An arginine on a helix, with a glutamate one turn away, marks this site on a single-stranded DNA-binding protein from Clostridia. Beside the charged pair lie small nonpolar side chains and a strand bearing phenylalanines. The binder is a nanobody, and both chains are numbered sequentially, without antibody numbering. Every structure and verdict on binding here is computed, not measured.

Target: MNKVNIIGNVTKDLELKTSESGGTPYVQFIVALNEYIYGTKEKKAIFLETVAFGRQAEVLAAHLVKGSKIAIEGKLSTGSYINKNGVKSYSTKIIVEDFTFVDSKRAIS

Starting nanobody: QVQLVESGGGVVQPGRSLRLSCAASGSLSRLLAIGWYRQAPGKQRELVASIIIRNGKKNYADSVKGRFTISRDNSKNTMYLQMNSLKPEDTAVYYCYAIRIRFLSGGKPDYDDYWGQGTQVTVSS

This is the structural model for those sequences.
């Protein structure tokens, strides 16, 4: 099982892109959330890289603005690359499978 | 509930231009995005261009940037795709589309896709 659930705020307006190979729309964006540091009243910001594809990408790009709160259900995806020192490094993204808009402040016009 | 009718397709030589039109009617409230997809024989339908309704932002596939321009005339409920410097690779059926959204309890999105029947664009010498 590979499942992730997060609630947080998008850090920027989303930019819709298309893949060159198939014209599939996608968005990459950061979701920020705060978690309490154990044993304190202080919080630490956590920034999670998130990606959506296809119609979900179009919907997210059309609806979300900087600061919007969103709940995401998805999965972790890990890629690797070789850094400048020749060492294999990893990056992890959340792949969106489902979402809910938490903040309904957007006016319908 | 939303009807989309394309026009303006045809056969043209490479380097020429065409302008596609998409007339929309029906229940046009709560549109999120409008735009164009295309499908060549044996290929998947691909996004060509779109407009986000709330802010008017336009998006283009890399393959058409600088050659195609999407626009909208709200007074006529019509959108356009101006296609300049056409190439044989642009040959496809072009579909206009619209995404309409509604919110279920708790902010869960539900959305409908609406498609035109398509208009053929053929670029050949």
């Amino acid at each position: 099982m590979n499942k992730v659930n997060i609630i947080g705020n998008v850090t920027k307006d989303l930019e819709l892109k298309t893949s060159e190979s198939g014209g599939t729309p996608y968005v990459q964006f950061i979701v920020a959330l705060n978690e309490y540091i154990y044993g304190t009243k202080e919080k630490k910001a956590i920034f999670l890289e998130t990606v959506a594809f296809g119609r979900q990408a179009e919907v997210l790009a059309a609806h979300l603005v900087k600061g919007s709160k969103i709940a995401i259900e998805g999965k972790l995806s890990t890629g690797s690359y070789i850094n400048k020192n020749g060492v294999k490094s990893y990056s992890t993204k959340i792949i969106v499978e489902d979402f809910t808009f938490v903040d309904s402040k957007r006016a319908i016009s | 509930q939303v009807q989309l009718v394309e026009s303006g397709g045809g056969v043209v030589q490479p380097g020429r231009s065409l302008r596609l039109s998409c007339a929309a009617s029906g229940s046009l409230s709560r549109l999120l995005a409008i735009g164009w997809y295309r499908q060549a024989p044996g290929k998947q339908r691909e996004l060509v261009a779109s407009i986000i309704i709330r802010n008017g932002k336009k998006n283009y596939a890399d393959s058409v940037k600088g050659r195609f321009t999407i626009s909208r005339d709200n007074s006529k409920n019509t959108m356009y795709l101006q296609m300049n410097s056409l190439k044989p690779e642009d040959t496809a059926v072009y579909y206009c589309y619209a995404i309409r959204i509604r919110f279920l309890s708790g902010g869960k999105p539900d959305y409908d896709d609406y498609w035109g029947q398509g208009t053929q664009v053929t670029v050949s010498s």

## Step 1: Arg30, Lys108, Asp113

The binder gets serine in place of Arg30, arginine in place of Lys108 and threonine in place of Asp113. Arg30 grazes the target's Ile108, while Lys108 and Asp113 form salt bridges with its Asp98 and Arg55, respectively.

The variant ranks about level, so the start remains the running best. Ser30 makes no lasting contact, Arg108 keeps the bridge, and Thr113 hydrogen-bonds to Arg55, suggesting that position 113 can do without a charge.

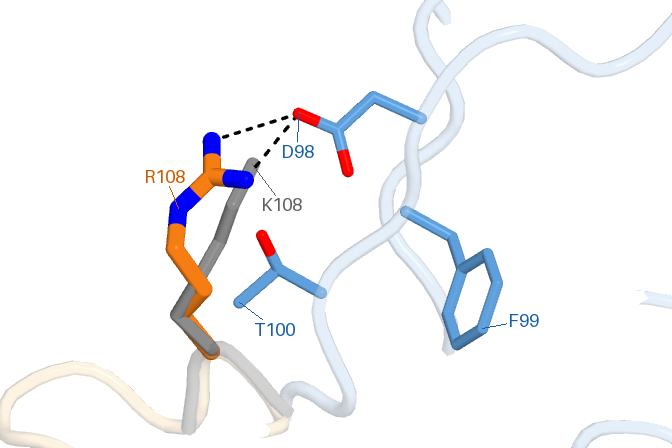
Arginine in place of Lys108 near Asp98, with the old side chain gray, the new one orange and target residues blue. Throughout, dashed lines are the polar contacts of just the one model drawn; the description keeps to bonds found in a majority of the models.

## Step 2: Phe103, Pro109, Tyr111

Three CDR3 replacements follow: tyrosine in place of Phe103, methionine in place of Pro109 and leucine in place of Tyr111. On the target, Phe103 lies against His63, Pro109 against Phe99 and Phe101, and Tyr111 against Arg55 and Val59.

This design ranks far lower. The model cannot place it reliably, leaving no contacts to explain why.

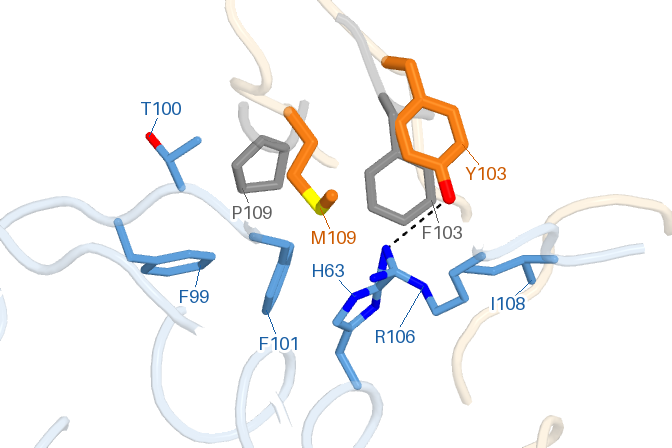
Tyrosine in place of Phe103 and methionine in place of Pro109, near the target's His63, Phe99 and Phe101.

## Step 3: Arg54, Lys108

Arginine in place of Lys108, the partner of the target's Asp98, returns with glutamine in place of Arg54. That CDR2 arginine hydrogen-bonds to the target's backbone at Ala62 and Leu64.

Binding is much less likely, by the model, and the pose is uncertain. Since Arg108 was tolerated in step 1, suspicion falls on losing Arg54, whose guanidinium suits the carbonyls exposed at a helix end.

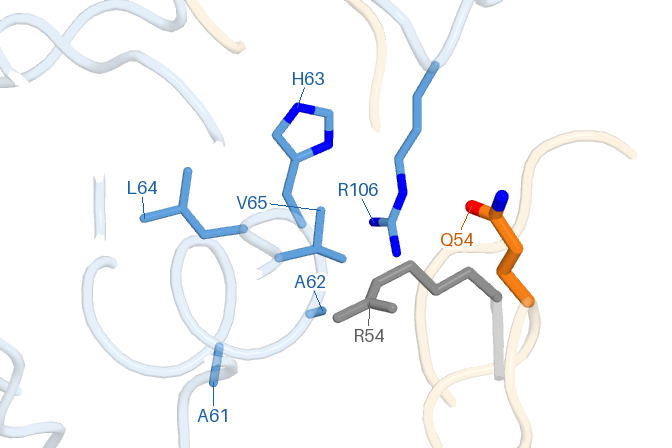
Glutamine in place of Arg54, near the target's Ala62 and Leu64.

## Step 4: Tyr97, Ile101, Gly106

CDR3 takes valine in place of Tyr97, tyrosine in place of Ile101 and threonine in place of Gly106. Tyr97 rests on the target's Glu58 and hydrogen-bonds to it; the others skim its Phe101 and Thr100, respectively.

The result is far inferior by the score, with no dependable pose. Valine cannot supply tyrosine's hydrogen bond, though any of the three may be responsible.

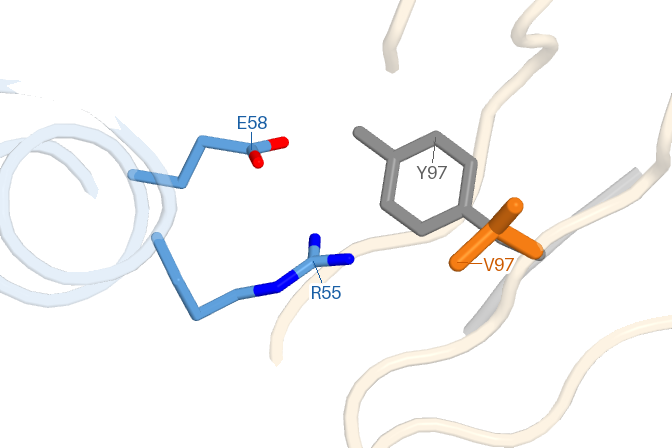
Valine in place of Tyr97, by the target's Arg55 and Glu58.

## Step 5: Ile52, Arg54, Gly107

Here the binder has tyrosine in place of Ile52, lysine in place of Arg54 and phenylalanine in place of Gly107. Ile52 covers the target's Ala61 and Ala62, Arg54 holds the helix end, and Gly107 pairs backbone to backbone with the target's Phe101.

The combination ranks lower. Tyr52 still covers both alanines, but Lys54 finds no steady partner and Phe107 loses the pairing. Contacts gained elsewhere apparently fail to compensate, and positive charge alone seems insufficient at 54.

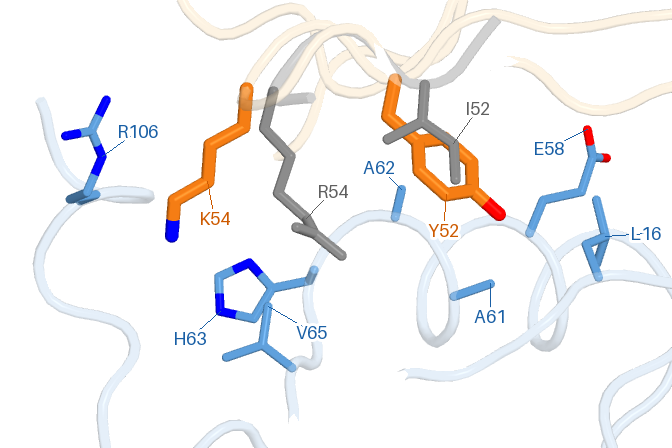
Tyrosine in place of Ile52 and lysine in place of Arg54, near the target's Ala61 and Ala62.

## Step 6: Leu32, Ile52, Asn59

Methionine goes in place of both Leu32 and Ile52, and isoleucine in place of Asn59. The first two meet the target's Ala62, Ile52 also meets Ala61, and Asn59 leans on Leu16.

By the score, this is greatly inferior. Met32 adds the target's His63 and Ile59 keeps Leu16, but Met52 loses Ala61. The binder's Arg54 also loses its backbone bonds and Tyr97 its packing, so the longer side chains may unseat their neighbors.

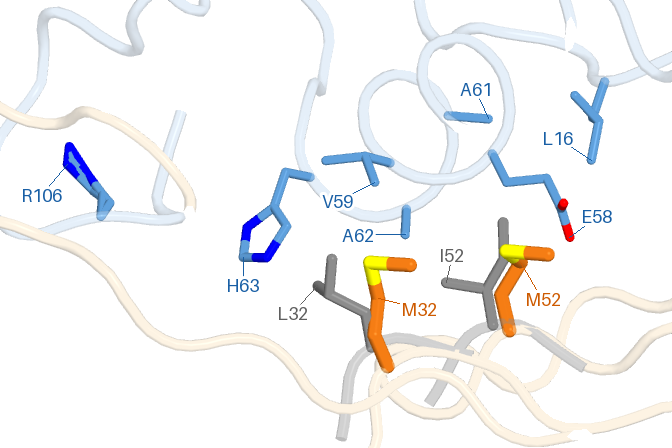
Methionine in place of Leu32 and Ile52, around the target's Ala61, Ala62 and His63.

## Step 7: Leu32, Arg54, Asn59

This step puts phenylalanine in place of Leu32, leucine in place of Arg54 and serine in place of Asn59. The originals contact the target's Ala62, helix-end backbone and Leu16, respectively.

The ranking falls far lower, and no trustworthy pose emerges. One plausible cause is that leucine's side chain cannot donate hydrogen bonds.

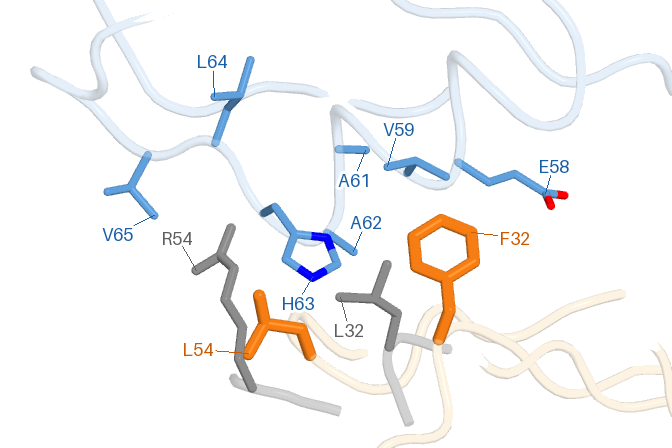
Leucine in place of Arg54 and phenylalanine in place of Leu32, near the target's Ala62 and Leu64.

## Step 8: Lys57, Asn59, Asp113

Next come asparagine in place of Lys57, valine in place of Asn59 and serine in place of Asp113. Lys57 brushes the target's Leu14 and Glu15, Asn59 touches Leu16, and Asp113 both bridges to and packs against Arg55.

The model finds binding less likely. Asn57 loses touch, Val59 stays on Leu16, and Ser113 hydrogen-bonds to Arg55 without packing on it. Threonine kept that packing in step 1, so its loss may matter.

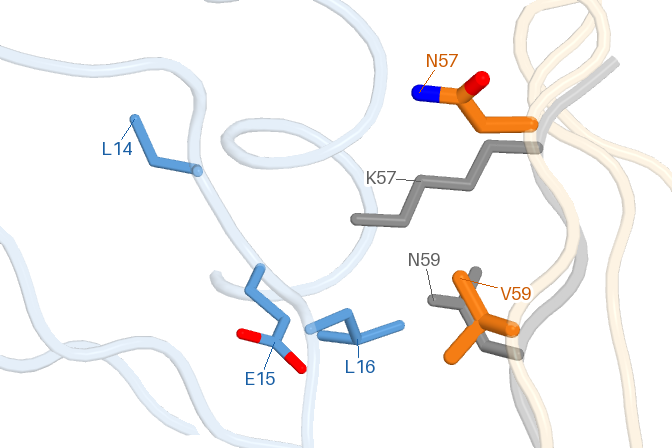
Valine in place of Asn59 and asparagine in place of Lys57, beside the target's Leu14, Glu15 and Leu16.

## Step 9: Ser50, Asn59, Gly107

The replacements are aspartate in place of Ser50, arginine in place of Asn59 and aspartate in place of Gly107. Ser50 lightly touches the target's Leu16, Asn59 rests on it, and Gly107 bonds to the Phe101 backbone.

This variant ranks much lower and cannot be positioned with confidence. Charges beside a nonpolar leucine could be costly, as could giving up the glycine.

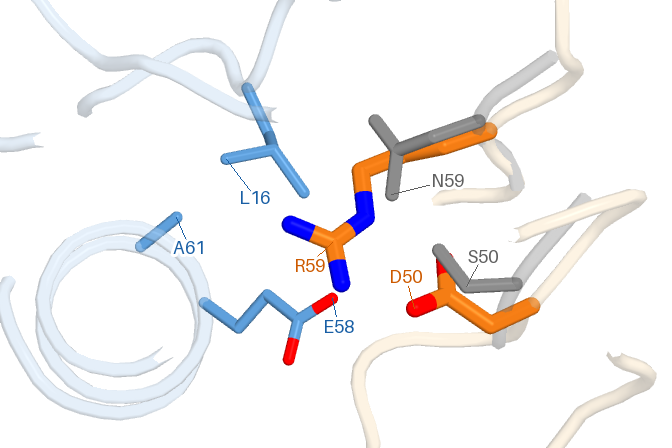
Arginine in place of Asn59 and aspartate in place of Ser50, near the target's Leu16.

## Step 10: Arg30, Leu32, Arg54

The binder receives phenylalanine in place of Arg30, glutamine in place of Leu32 and methionine in place of Arg54. Their predecessors graze the target's Ile108, cover Ala62 and bond to the helix end, respectively.

It is far less likely to bind, by the model, which settles on no pose. Methionine offers length without hydrogen-bond donors, and glutamine may be too polar for Ala62.

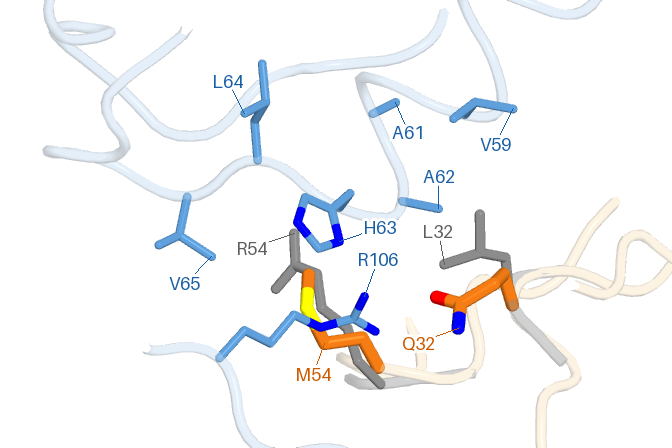
Methionine in place of Arg54 and glutamine in place of Leu32, laid onto the earlier pose near the target's Ala62 and Leu64.

## Step 11: Ala33, Tyr111, Asp113

Now there is leucine in place of Ala33, glutamate in place of Tyr111 and valine in place of Asp113. Ala33 has no steady contact, Tyr111 lies on the target's Arg55 and Val59, and Asp113 bridges to Arg55.

The design ranks higher and becomes the running best, carrying all three forward. Leu33 reaches the target's Glu58 and Ala62, Glu111 keeps the tyrosine's partners, and Val113 packs on Arg55. Extra nonpolar contact may outweigh the lost salt bridge, though no replacement can be credited alone.

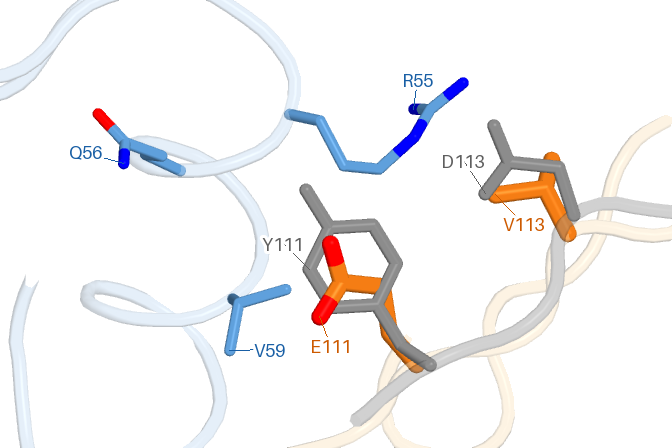
Glutamate in place of Tyr111 and valine in place of Asp113, by the target's Arg55 and Val59.

## Step 12: Leu32, Phe103

Isoleucine goes in place of both Leu32 and Phe103. In the running best, Leu32 touches the target's Val59 and Ala62, and Phe103 its His63 and Phe101.

The pair is superior by the score, and both join the running best. Each isoleucine keeps the same partners, so the contacts do not explain the gain; a closer fit is possible.

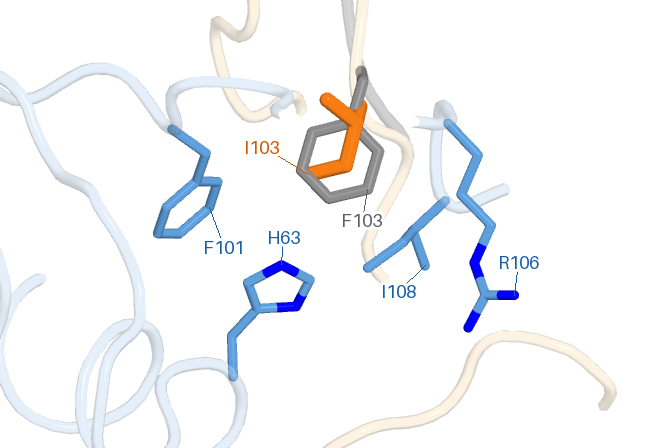
Isoleucine in place of Phe103, near the target's His63 and Phe101.

## Step 13: Tyr97, Gly107, Pro109

This step tries serine in place of Tyr97, tyrosine in place of Gly107 and asparagine in place of Pro109. Tyr97 holds the target's Glu58, while Gly107 and Pro109 lie along the strand carrying its Phe99 and Phe101.

The variant ranks far below the running best. Ser97 bonds to Arg55 instead, Tyr107 loses the backbone pairing, and Asn109 only skims Phe99. The framework's Leu47 also loses its backbone bond to the target's Gly23, suggesting that the whole nanobody shifts.

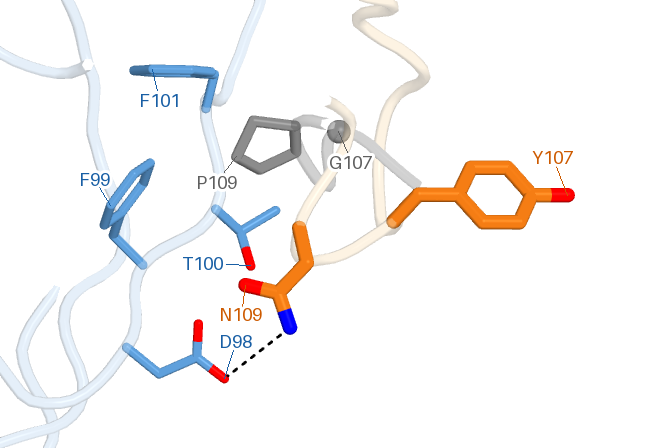
Asparagine in place of Pro109 and tyrosine in place of Gly107, along the target's Phe99, Thr100 and Phe101.

## Step 14: Ile101, Ser105, Asp110

CDR3 gets leucine in place of Ile101, proline in place of Ser105 and asparagine in place of Asp110. Ile101 just reaches the target's Val59, His63 and Phe101; the others make no steady contact.

Binding becomes more likely, by the model, and the running best adopts all three. Leu101 packs against all three of those residues, perhaps because it branches farther from the backbone. Pro105 and Asn110 still lack steady contacts but could help shape the loop.

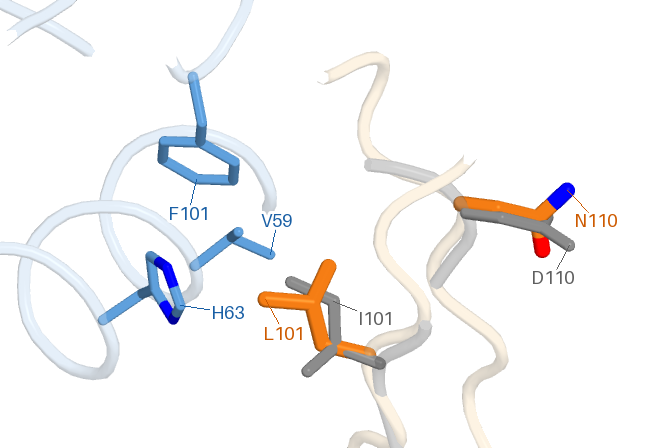
Leucine in place of Ile101 and asparagine in place of Asp110, with the target's Val59, His63 and Phe101.

## Step 15: Leu33, Arg54

The changes are lysine in place of Leu33 and threonine in place of Arg54. Leu33 sits on the target's Glu58 and Ala62, and Arg54 now touches Val65 besides bonding to the backbone.

By the score, the outcome is far inferior, with no reliable pose. Threonine is probably too short to reach the helix end, and lysine may suit leucine's snug spot poorly despite the nearby glutamate.

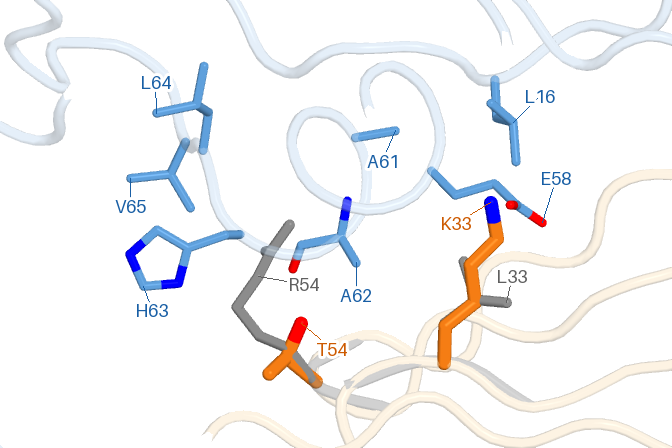
Threonine in place of Arg54 and lysine in place of Leu33, laid onto the earlier pose near the target's Glu58, Ala62 and Leu64.

## Step 16: Ile99, Ile103, Gly107

The binder takes alanine in place of Ile99, leucine in place of Ile103 and serine in place of Gly107. Ile99 packs against the target's Arg55 and Glu58, Ile103 against His63 and Phe101, and Gly107 pairs with the Phe101 backbone.

This ranks much lower. Ala99 scarcely reaches Arg55, Leu103 loses His63, and even small Ser107 loses the pairing, hinting that the loop needs glycine's flexibility. New salt bridges from the binder's Lys108 and Glu111 do not rescue it.

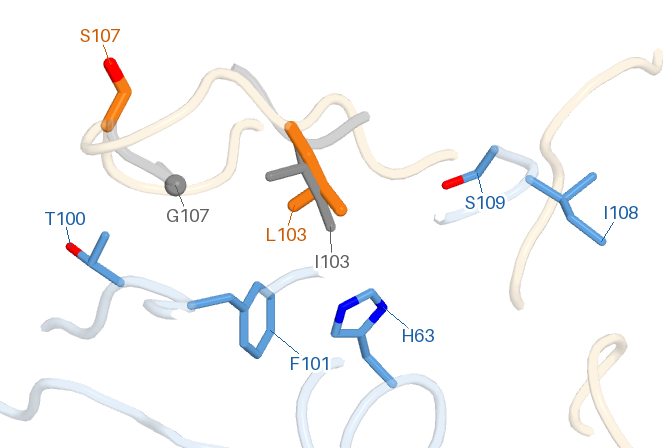
Leucine in place of Ile103 and serine in place of Gly107, near the target's His63, Thr100 and Phe101.

## Step 17: Asn59, Ile99, Gly106

Here methionine stands in place of Asn59, glutamate in place of Ile99 and threonine in place of Gly106. Asn59 touches the target's Leu16, Ile99 spans Arg55 and Glu58, and Gly106 brushes Thr100 and Phe101.

The design is less likely to bind, by the model. Met59 adds the target's Thr18, and Thr106 makes only glancing contact. Glu99 forms a salt bridge with Arg55 but sits close to Glu58, where repulsion may cancel the benefit.

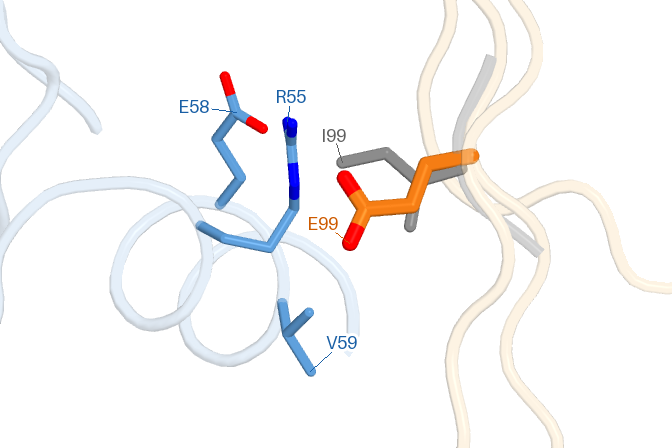
Glutamate in place of Ile99, by the target's Arg55, Glu58 and Val59.

## What the predictions favor

The best design overall comes from step 14 and combines the replacements of steps 11, 12 and 14. It ranks far higher than the start, with a confidently predicted interface.

Final nanobody: QVQLVESGGGVVQPGRSLRLSCAASGSLSRLILIGWYRQAPGKQRELVASIIIRNGKKNYADSVKGRFTISRDNSKNTMYLQMNSLKPEDTAVYYCYAIRLRILPGGKPNEDVYWGQGTQVTVSS

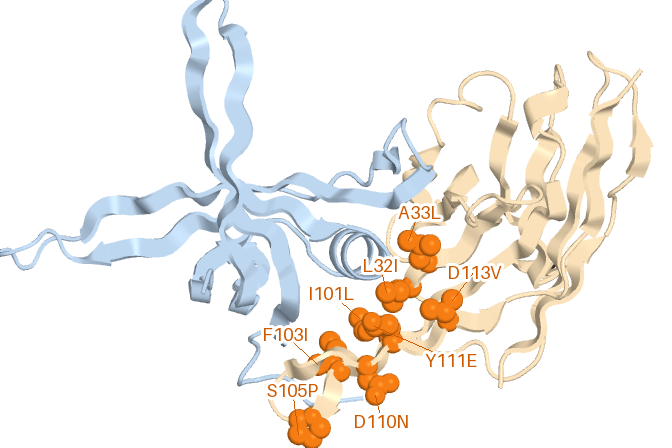
The final complex, with the target pale blue, the binder pale orange and side chains that differ from the start as orange spheres.

Because replacements came in groups, preferences at single positions are inferences. The predictions favor branched, nonpolar side chains over the target's helix: the binder's Ile32, Leu33 and Ile52 around Ala62, Leu101 and Ile103 against His63 and Phe101, and Ile99 and Val113 against Arg55. That arginine seems well served by packing, without needing a salt bridge.

They also favor keeping the binder's polar anchors: Arg54 at the helix end, Tyr37 and Tyr97 on the target's Glu58, and Leu47 bonded to the Gly23 backbone. Along the target's strand, glycine at binder position 107 preserves the backbone pairing and proline at 109 covers both phenylalanines.

On this evidence, avoid replacing the binder's Arg54, even with lysine, or adding any side chain at 107. Avoid shrinking Tyr97 or Ile99, too, or putting an acid at 99, where it faces the target's Glu58 as well as Arg55.